Q: The target is a GCN5-related N-acetyltransferase from Gammaproteobacteria.

Target sequence: MIKKQDNQKTQAEVTMKIELRKAIPADSAFLLELRGQTMGPHIAAMGLPTSKEDYLERVNYRFDDAKIIMVDNHPAGLFKTCFLADKNQWFLVQIQVHPDFQNRRIGYTLVNQLLEQAAHDHADVYLTVFKSNPAQHLYLRLGFKQVGETEHEYEMLWTPKSAL

Starting binder: MLELRADMTPAEAKAAIERHLREHPGELSAATWDYLLSSVNQMVDGYPDEPLDESEVAFFEGIIEANR

In silico complex, binder last:
């Protein structure tokens, strides 16, 4: 009779366990494939290079900040954030969720957790997102606002207002 | 003709895209089908059961209209 209450809560919590672990160099093959699957169509729609070398450059960018999203001990994605102390601002560098983990709200859950951390820190959250990437709509639904753009990307900002 | 509306959820839009691809694969390029599917899969991951708003429908319509 180990987890009777857990059985009731487990049914309500069968969304999965989402854990983050620090990425290591051995994860690079997974991250290359993940980028091709999640970002490739959006990068191509922008007319940008989609070679393995271009993907590796983005995989290596701020690699020390990279976390592997783990779902039930399976690699399920990438969550890369860093805190910019000079700006008192979180930077959501990259988030990618493997297609096999669809319909589980992993992206929503992790971004929302970052927003909760930022609210606690009295800090903004900044990101850029390709204009071709529908993730911009998830960020709008979470309360980000477009604050600028480049040729290929929107710049988006979330400000802690405790509007809950 | 593939038709997406604001009263659809992302899950319903995905089913419509997949059905239309099966029935009319030559209507859009392979790259455009990949772009549509990648896009709707991300929305399904985030909010599978919340109806699309007008900007989200316009996003998909833009992909389709840009196709030859």
């Amino acid at each position: 009779m180990i987890k009777k209450q857990d059985n009731q809560k487990t049914q309500a919590e069968v969304t999965m366990k989402i854990e983050l672990r620090k990425a290591i160099p051995a994860d690079s093959a997974f991250l290359l494939e993940l980028r091709g699957q999640t970002m490739g169509p959006h990068i191509a729609a922008m007319g940008l290079p989609t070679s393995k070398e271009d993907y590796l450059e983005r995989v290596n960018y701020r690699f020390d900040d990279a976390k592997i999203i783990m779902v039930d001990n399976h690699p399920a994605g990438l969550f890369k954030t860093c805190f910019l102390a000079d700006k008192n601002q979180w930077f959501l560098v990259q988030i990618q969720v493997h297609p096999d983990f669809q319909n589980r709200r992993i992206g929503y859950t992790l971004v929302n957790q970052l927003l909760e951390q930022a609210a606690h820190d009295h800090a903004d959250v900044y990101l850029t997102v390709f204009k071709s990437n529908p993730a911009q709509h998830l960020y709008l639904r979470l309360g980000f606002k477009q604050v600028g753009e480049t040729e290929h990307e929107y710049e988006m900002l979330w400000t802690p207002k405790s509007a809950l | 003709m593939l038709e997406l509306r604001a009263d659809m959820t992302p899950a319903e839009a995905k089913a419509a895209i997949e059905r239309h691809l099966r029935e009319h694969p030559g209507e859009l390029s392979a790259a455009t089908w990949d772009y549509l599917l990648s896009s709707v899969n991300q929305m399904v991951d985030g909010y599978p059961d919340e109806p699309l708003d007008e900007s989200e429908v316009a996003f998909f319509e833009g992909i389709i209209e840009a196709n030859r």

All structures and binding effects here are computed estimates, which experiments would have to confirm.

The first step makes four binder substitutions: Asp34Glu, Ser38Gln, Ser39Ala and Glu56Leu. Asp34 grazes the target's Pro41, Ser38 meets Pro41 and hydrogen-bonds to His42, Ser39 rests on Pro134, and Glu56 lies against His137 and forms a salt bridge with Arg141. What happens?

A: The set is predicted to be severely damaging, with no reliable binding mode. Leucine cannot form the salt bridge, which may contribute, but no substitution is isolated.

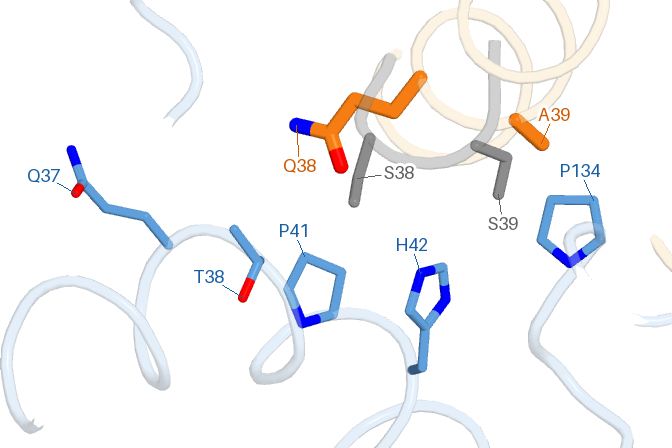
Ser38Gln and Ser39Ala near the target's Pro41, His42 and Pro134, with old side chains gray, new ones orange and target residues blue. Throughout, dashed lines are the polar contacts of just the one model drawn; the text goes by what most predictions agree on, which may be fewer bonds.

Q: What about Ser39Asp with Tyr47Arg? Ser39 touches the target's Pro134, and Tyr47 lies against its Leu138 and Arg141.

A: These are expected to hurt badly, leaving the binder's placement uncertain. Aspartate beside a nonpolar proline and arginine beside another arginine are both plausible liabilities.

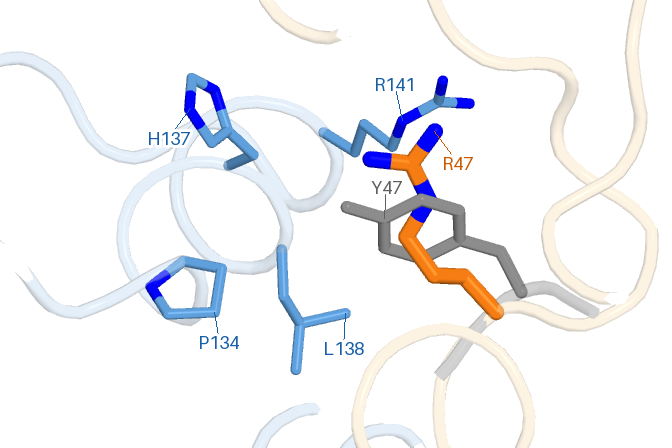
Tyr47Arg, overlaid on the earlier design's pose, near the target's Leu138 and Arg141.

Q: And Ser38Ile with Tyr47Ser, where the old residues meet the target's Pro41 and His42, and Leu138 and Arg141, respectively?

A: This pair is also predicted to be very damaging, and no dependable complex emerges. Serine may be too small to replace the ring, though isoleucine could share the blame.

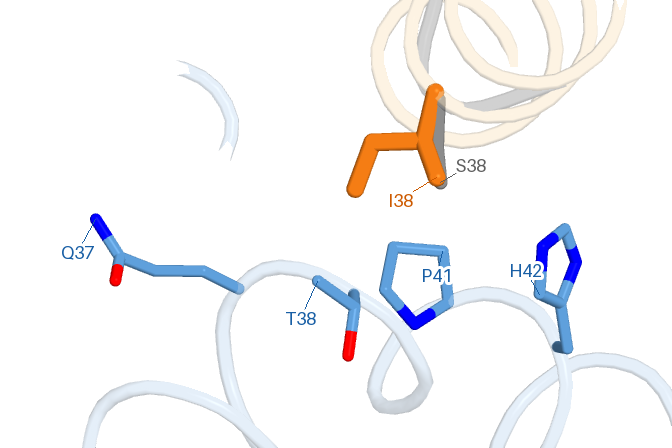
Ser38Ile beside the target's Pro41 and His42.

Q: Next come Pro10Ala, Glu18Arg, Tyr47Phe and Glu54Pro. Of the old residues, only Tyr47 consistently touches the target, at Leu138 and Arg141.

A: Together they are expected to hurt, so the starting design remains the incumbent. Phe47 meets the target's Tyr108 and Arg141, while the binder's Tyr35 and Ser38 lose some packing. The other new residues stay off the interface, although proline could disturb the third helix.

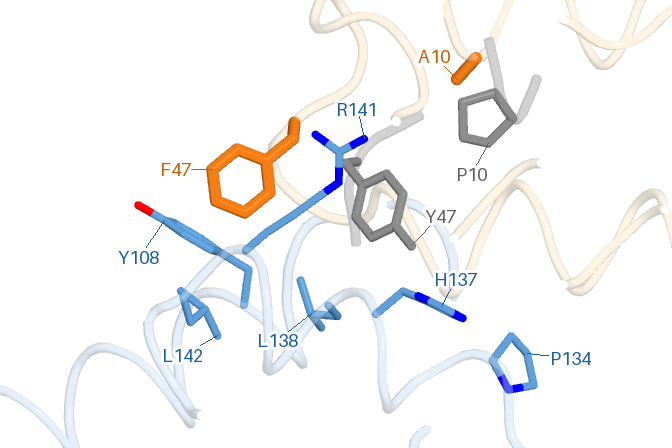
Tyr47Phe and Pro10Ala, with the target's Tyr108, Leu138 and Arg141.

Q: How do Ser38Glu and Gln42Val fare? Both old residues, in the second helix, hydrogen-bond to the target's His42, with Ser38 also touching Pro41 and Gln42 touching Pro134.

A: The pair is predicted to be advantageous and gives a new incumbent. Glu38 makes no lasting contact, while Val42 sits against the target's Pro134 and Ala135. A nonpolar side chain may suit that patch, but its contribution is not isolated.

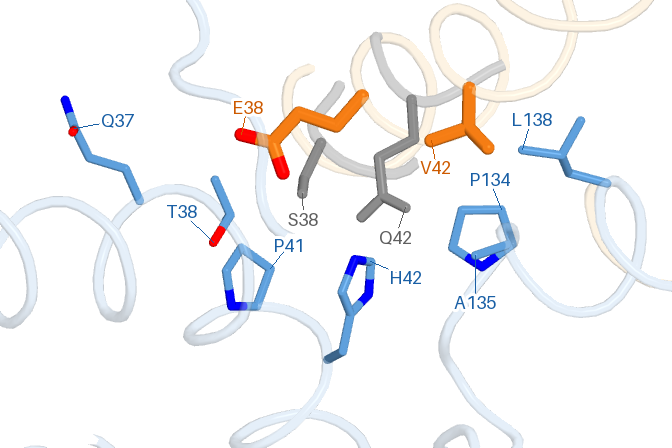
Gln42Val and Ser38Glu near the target's His42, Pro134 and Ala135.

Q: Then Tyr35Phe and Tyr47Glu? Tyr35 touches the target's His42 and hydrogen-bonds to the Ser132 backbone, while Tyr47 now meets His137, Leu138 and Arg141.

A: They are expected to hurt greatly, and the binder finds no convincing position. Losing Tyr35's hydroxyl, putting a charge beside leucine, or both could be responsible.

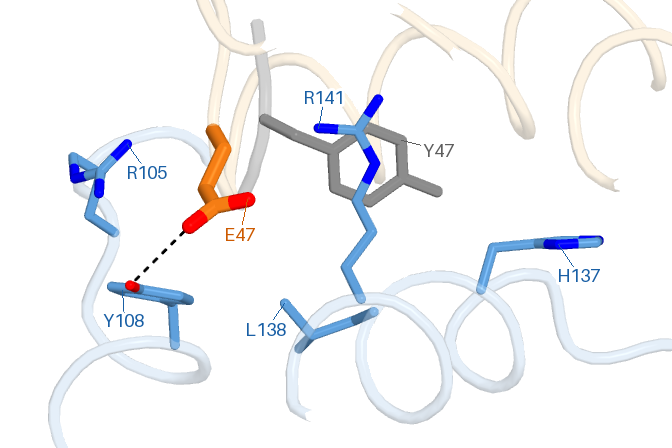
Tyr47Glu near the target's His137, Leu138 and Arg141.

Q: What does Tyr47Gln do alone, replacing that same ring against the target's His137, Leu138 and Arg141?

A: It is predicted to be strongly damaging. Gln47 touches only Arg141, and the binder's Glu50 trades its salt bridge to that arginine for a backbone hydrogen bond. A flexible, polar side chain probably covers this surface poorly.

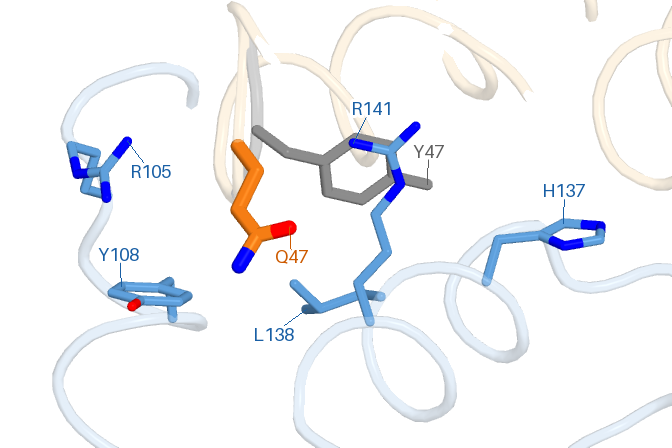
Tyr47Gln with the target's His137, Leu138 and Arg141.

Q: The next step combines Glu38Ser, Val42Gln, Val44Thr and Tyr47Phe. Glu38 has no stable partner, Val42 meets the target's Pro134 and Ala135, Val44 brushes Asn103 and Arg105, and Tyr47 touches His137, Leu138 and Arg141.

A: This combination is expected to help and becomes the incumbent, with positions 38 and 42 back to their starting residues. Thr44 leans on the target's Arg141, and Phe47 nestles among Tyr108, Leu138, Arg141 and Leu142. The binder's Tyr35 gains a hydrogen bond to the target's His42, though Glu50 loses its salt bridge. Phenylalanine plausibly suits the largely nonpolar pocket, but it also appeared in an unfavorable set, so it cannot take sole credit.

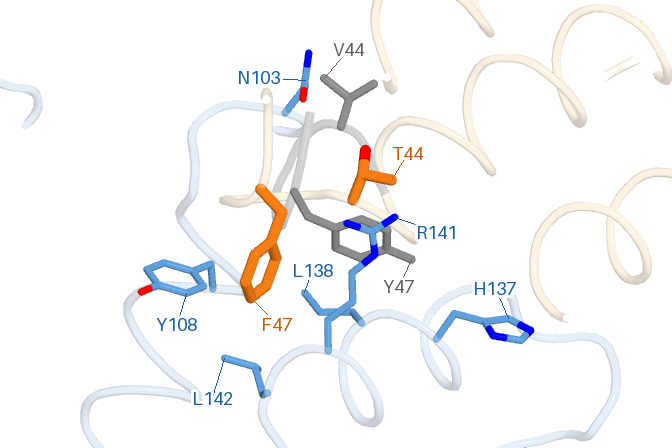
Tyr47Phe and Val44Thr near the target's Tyr108, Leu138, Arg141 and Leu142.

Q: What of Asp45Glu with Leu52Trp? Asp45, in a binder loop, hydrogen-bonds to the target backbone at Arg105, Gly107 and Tyr108, and Leu52 just reaches Arg141.

A: The predictions mark these as highly damaging. Glu45 keeps those bonds and Trp52 remains peripheral, but the binder's Thr44 and Pro51 lose contact with Arg141, even as Met43 and Glu50 gain it. Either larger side chain might shift the loop.

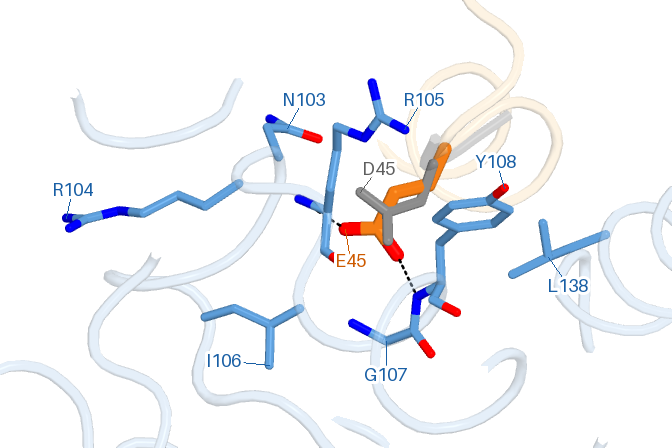
Asp45Glu beside the target's Arg105, Gly107 and Tyr108.

Q: And Ser39Asn, where serine rests on the target's Pro134?

A: That single substitution is expected to hurt considerably. Asn39 still touches Pro134, but the binder's Tyr35 loses its contact with Pro41 and its hydrogen bond to Ser132. The extra bulk may displace the helix.

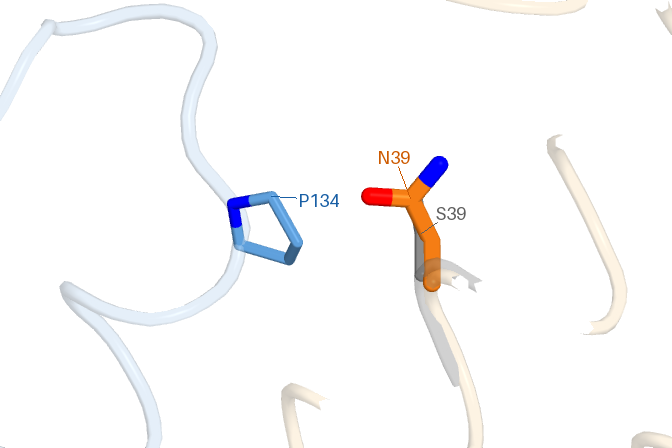
Ser39Asn against the target's Pro134.

Q: What about Phe60Leu, at a third-helix position with no persistent target contact?

A: Leucine is predicted to be advantageous and is carried into the incumbent. It stays away from the target too, so contacts do not explain the gain. Packing within the binder is one possibility.

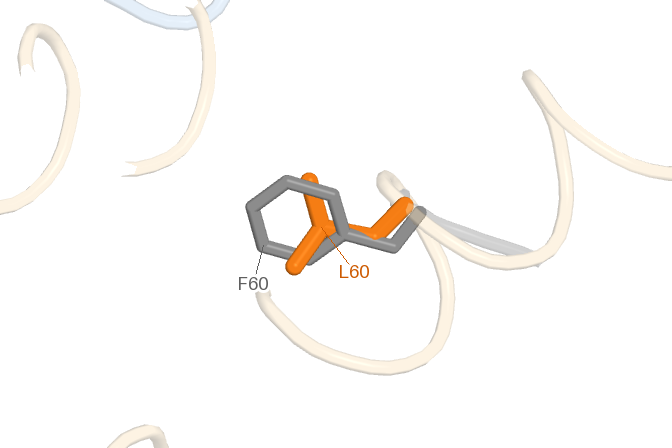
Phe60Leu, with no target residue near enough to show.

Q: Now Asn41Gly, where asparagine touches and hydrogen-bonds to the target's Asn103?

A: It is predicted to be tolerated, and the incumbent stays. Glycine only skims Asn103, and the binder's Asp45 loses a bond to the Arg104 backbone, suggesting that these interactions are dispensable.

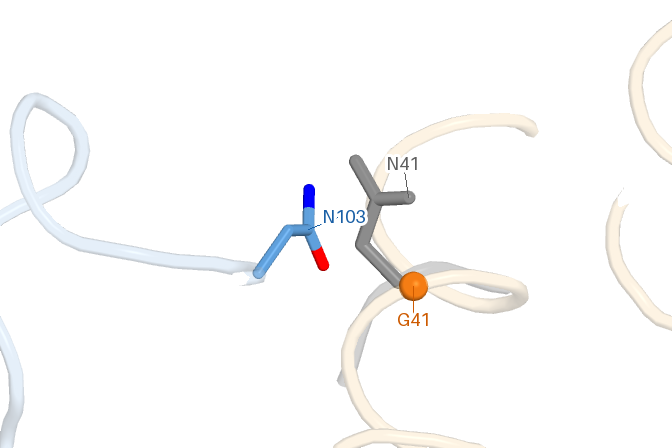
Asn41Gly near the target's Asn103.

Q: How does Phe47His fare, with phenylalanine sitting among the target's Tyr108, Leu138, Arg141 and Leu142?

A: Histidine is expected to hurt substantially. It keeps Tyr108 and Arg141 but loses both leucines, and Glu50's restored salt bridge does not compensate. The site seems to need a nonpolar surface as well as a ring.

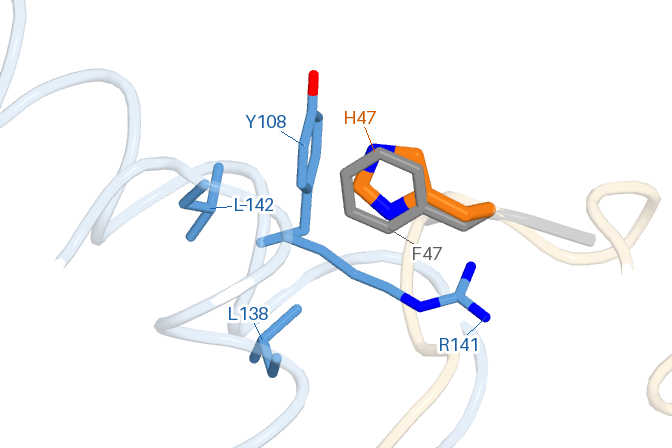
Phe47His among the target's Tyr108, Leu138, Arg141 and Leu142.

Q: And Ser38Gly, with serine now only brushing the target's Gln102?

A: The predicted effect is neutral, so serine stays. Glycine has no regular partner, and there was apparently little to lose.

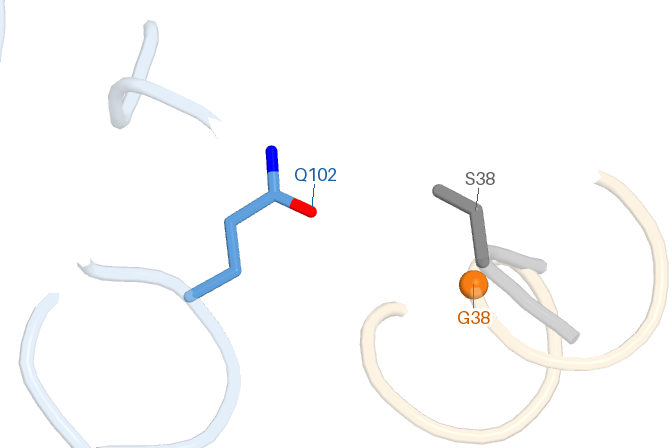
Ser38Gly near the target's Gln102.

Q: What about Lys14Arg in the first helix, where lysine grazes the target's Asn103?

A: This is predicted to be tolerated but is not adopted. Arginine keeps the charge and the glancing contact, which may explain the similar result, although the binder's Met43 loses a backbone bond to Leu138.

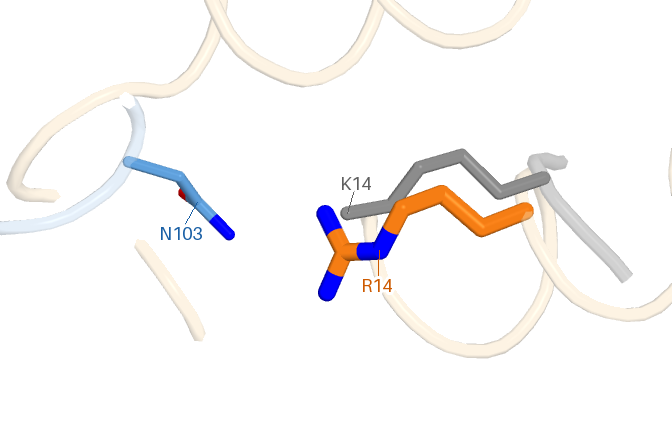
Lys14Arg near the target's Asn103.

Q: Consider Asp45Trp, Phe47Asp, Glu56Tyr and Phe59Gln. Asp45 bonds to the target backbone at Arg104, Arg105, Gly107 and Tyr108, and Phe47 fills the pocket by Leu138 and Leu142. Glu56 meets His137 and Arg141, while Phe59 covers Ser132, Asn133, Pro134, Gln136 and His137.

A: The set is predicted to be deeply damaging, with no trustworthy docked arrangement. It removes acidic anchors and aromatic packing at once, so their separate costs are unknown.

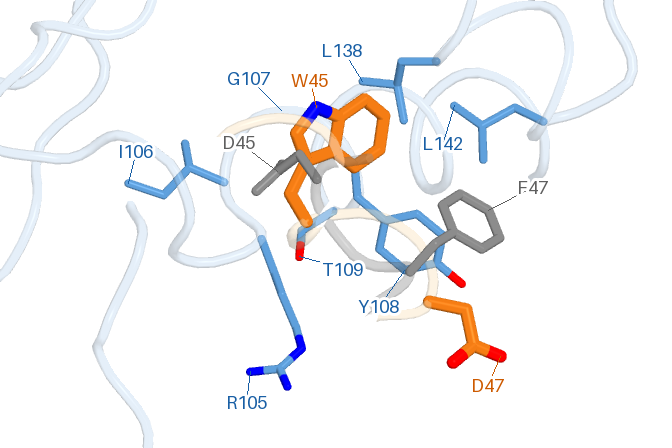
Asp45Trp and Phe47Asp, overlaid on the earlier design's pose, near the target's Arg105, Gly107, Tyr108 and Leu138.

Q: What about Lys14Arg, Asp45Ala, Phe47Met and Glu50Tyr? Lys14 and Glu50 lightly touch the target's Asn103 and Arg141, respectively, while Asp45 grips the backbone and Phe47 occupies its pocket.

A: These are expected to hurt heavily. Ala45 touches Leu138 but loses the hydrogen bonds, and Met47 leaves the leucines for Arg105 and Tyr108. Tyr50 bonds to Arg141, and Arg14 is out of contact. Since Lys14Arg was tolerated alone, the losses at 45 and 47 are likelier causes.

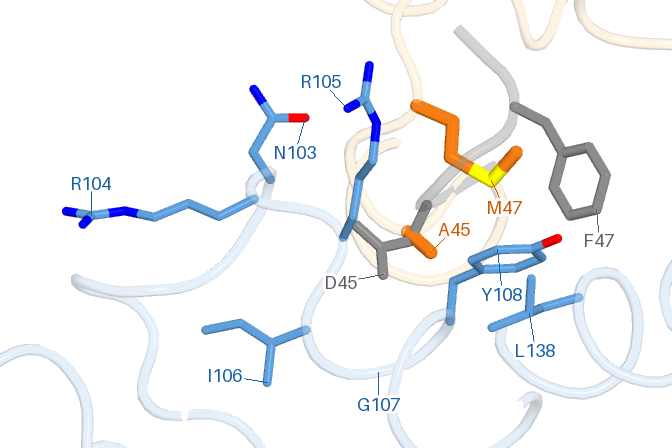
Asp45Ala and Phe47Met near the target's Arg105, Gly107, Tyr108 and Leu138.

Q: And Ser55Tyr, where serine skims the target's His137?

A: Tyrosine is predicted to be tolerated, leaving the incumbent unchanged. It touches His137 just as lightly, so the added bulk probably goes unused.

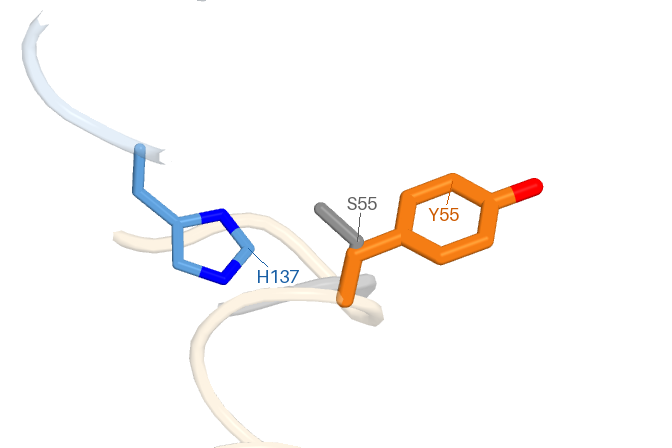
Ser55Tyr near the target's His137.

Q: Which design comes out best overall?

A: The one carrying Val44Thr, Tyr47Phe and Phe60Leu. It is predicted to be far better than the start, with a confidently modelled interface.

Final binder: MLELRADMTPAEAKAAIERHLREHPGELSAATWDYLLSSVNQMTDGFPDEPLDESEVAFLEGIIEANR

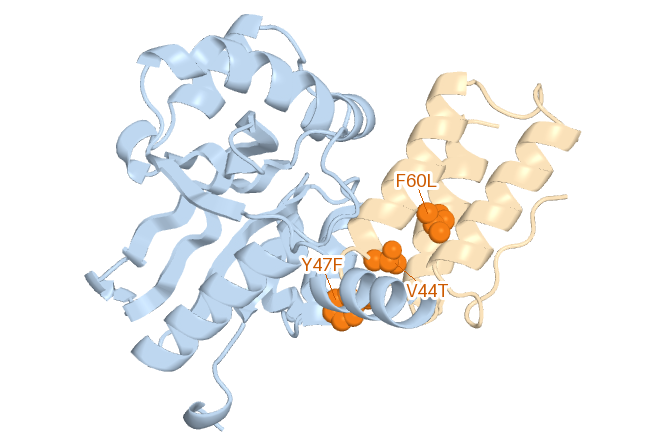
The final complex, with the target pale blue, the binder pale orange and side chains differing from the start as orange spheres.

Q: What does this target want from a binder?

A: The predictions favor a nonpolar aromatic at binder position 47, against the target's Tyr108, Leu138, Arg141 and Leu142. They also favor a small residue at 39 beside Pro134 and, less certainly, aspartate at 45 to accept backbone hydrogen bonds around Arg105 and Gly107.

The binder's Tyr35 bonds to the target's His42 and Ser132, Met43 and Phe59 cover Pro134 and His137, and Thr44 and Glu56 engage Arg141, though none is tested alone. Leucine is favored over phenylalanine at 60, away from the interface, while positions 14, 38, 41 and 55 allow some variation.

The predictions argue against polar or charged residues at 47, added bulk at 39, and giving up the leucine pocket for more bonds to Arg141.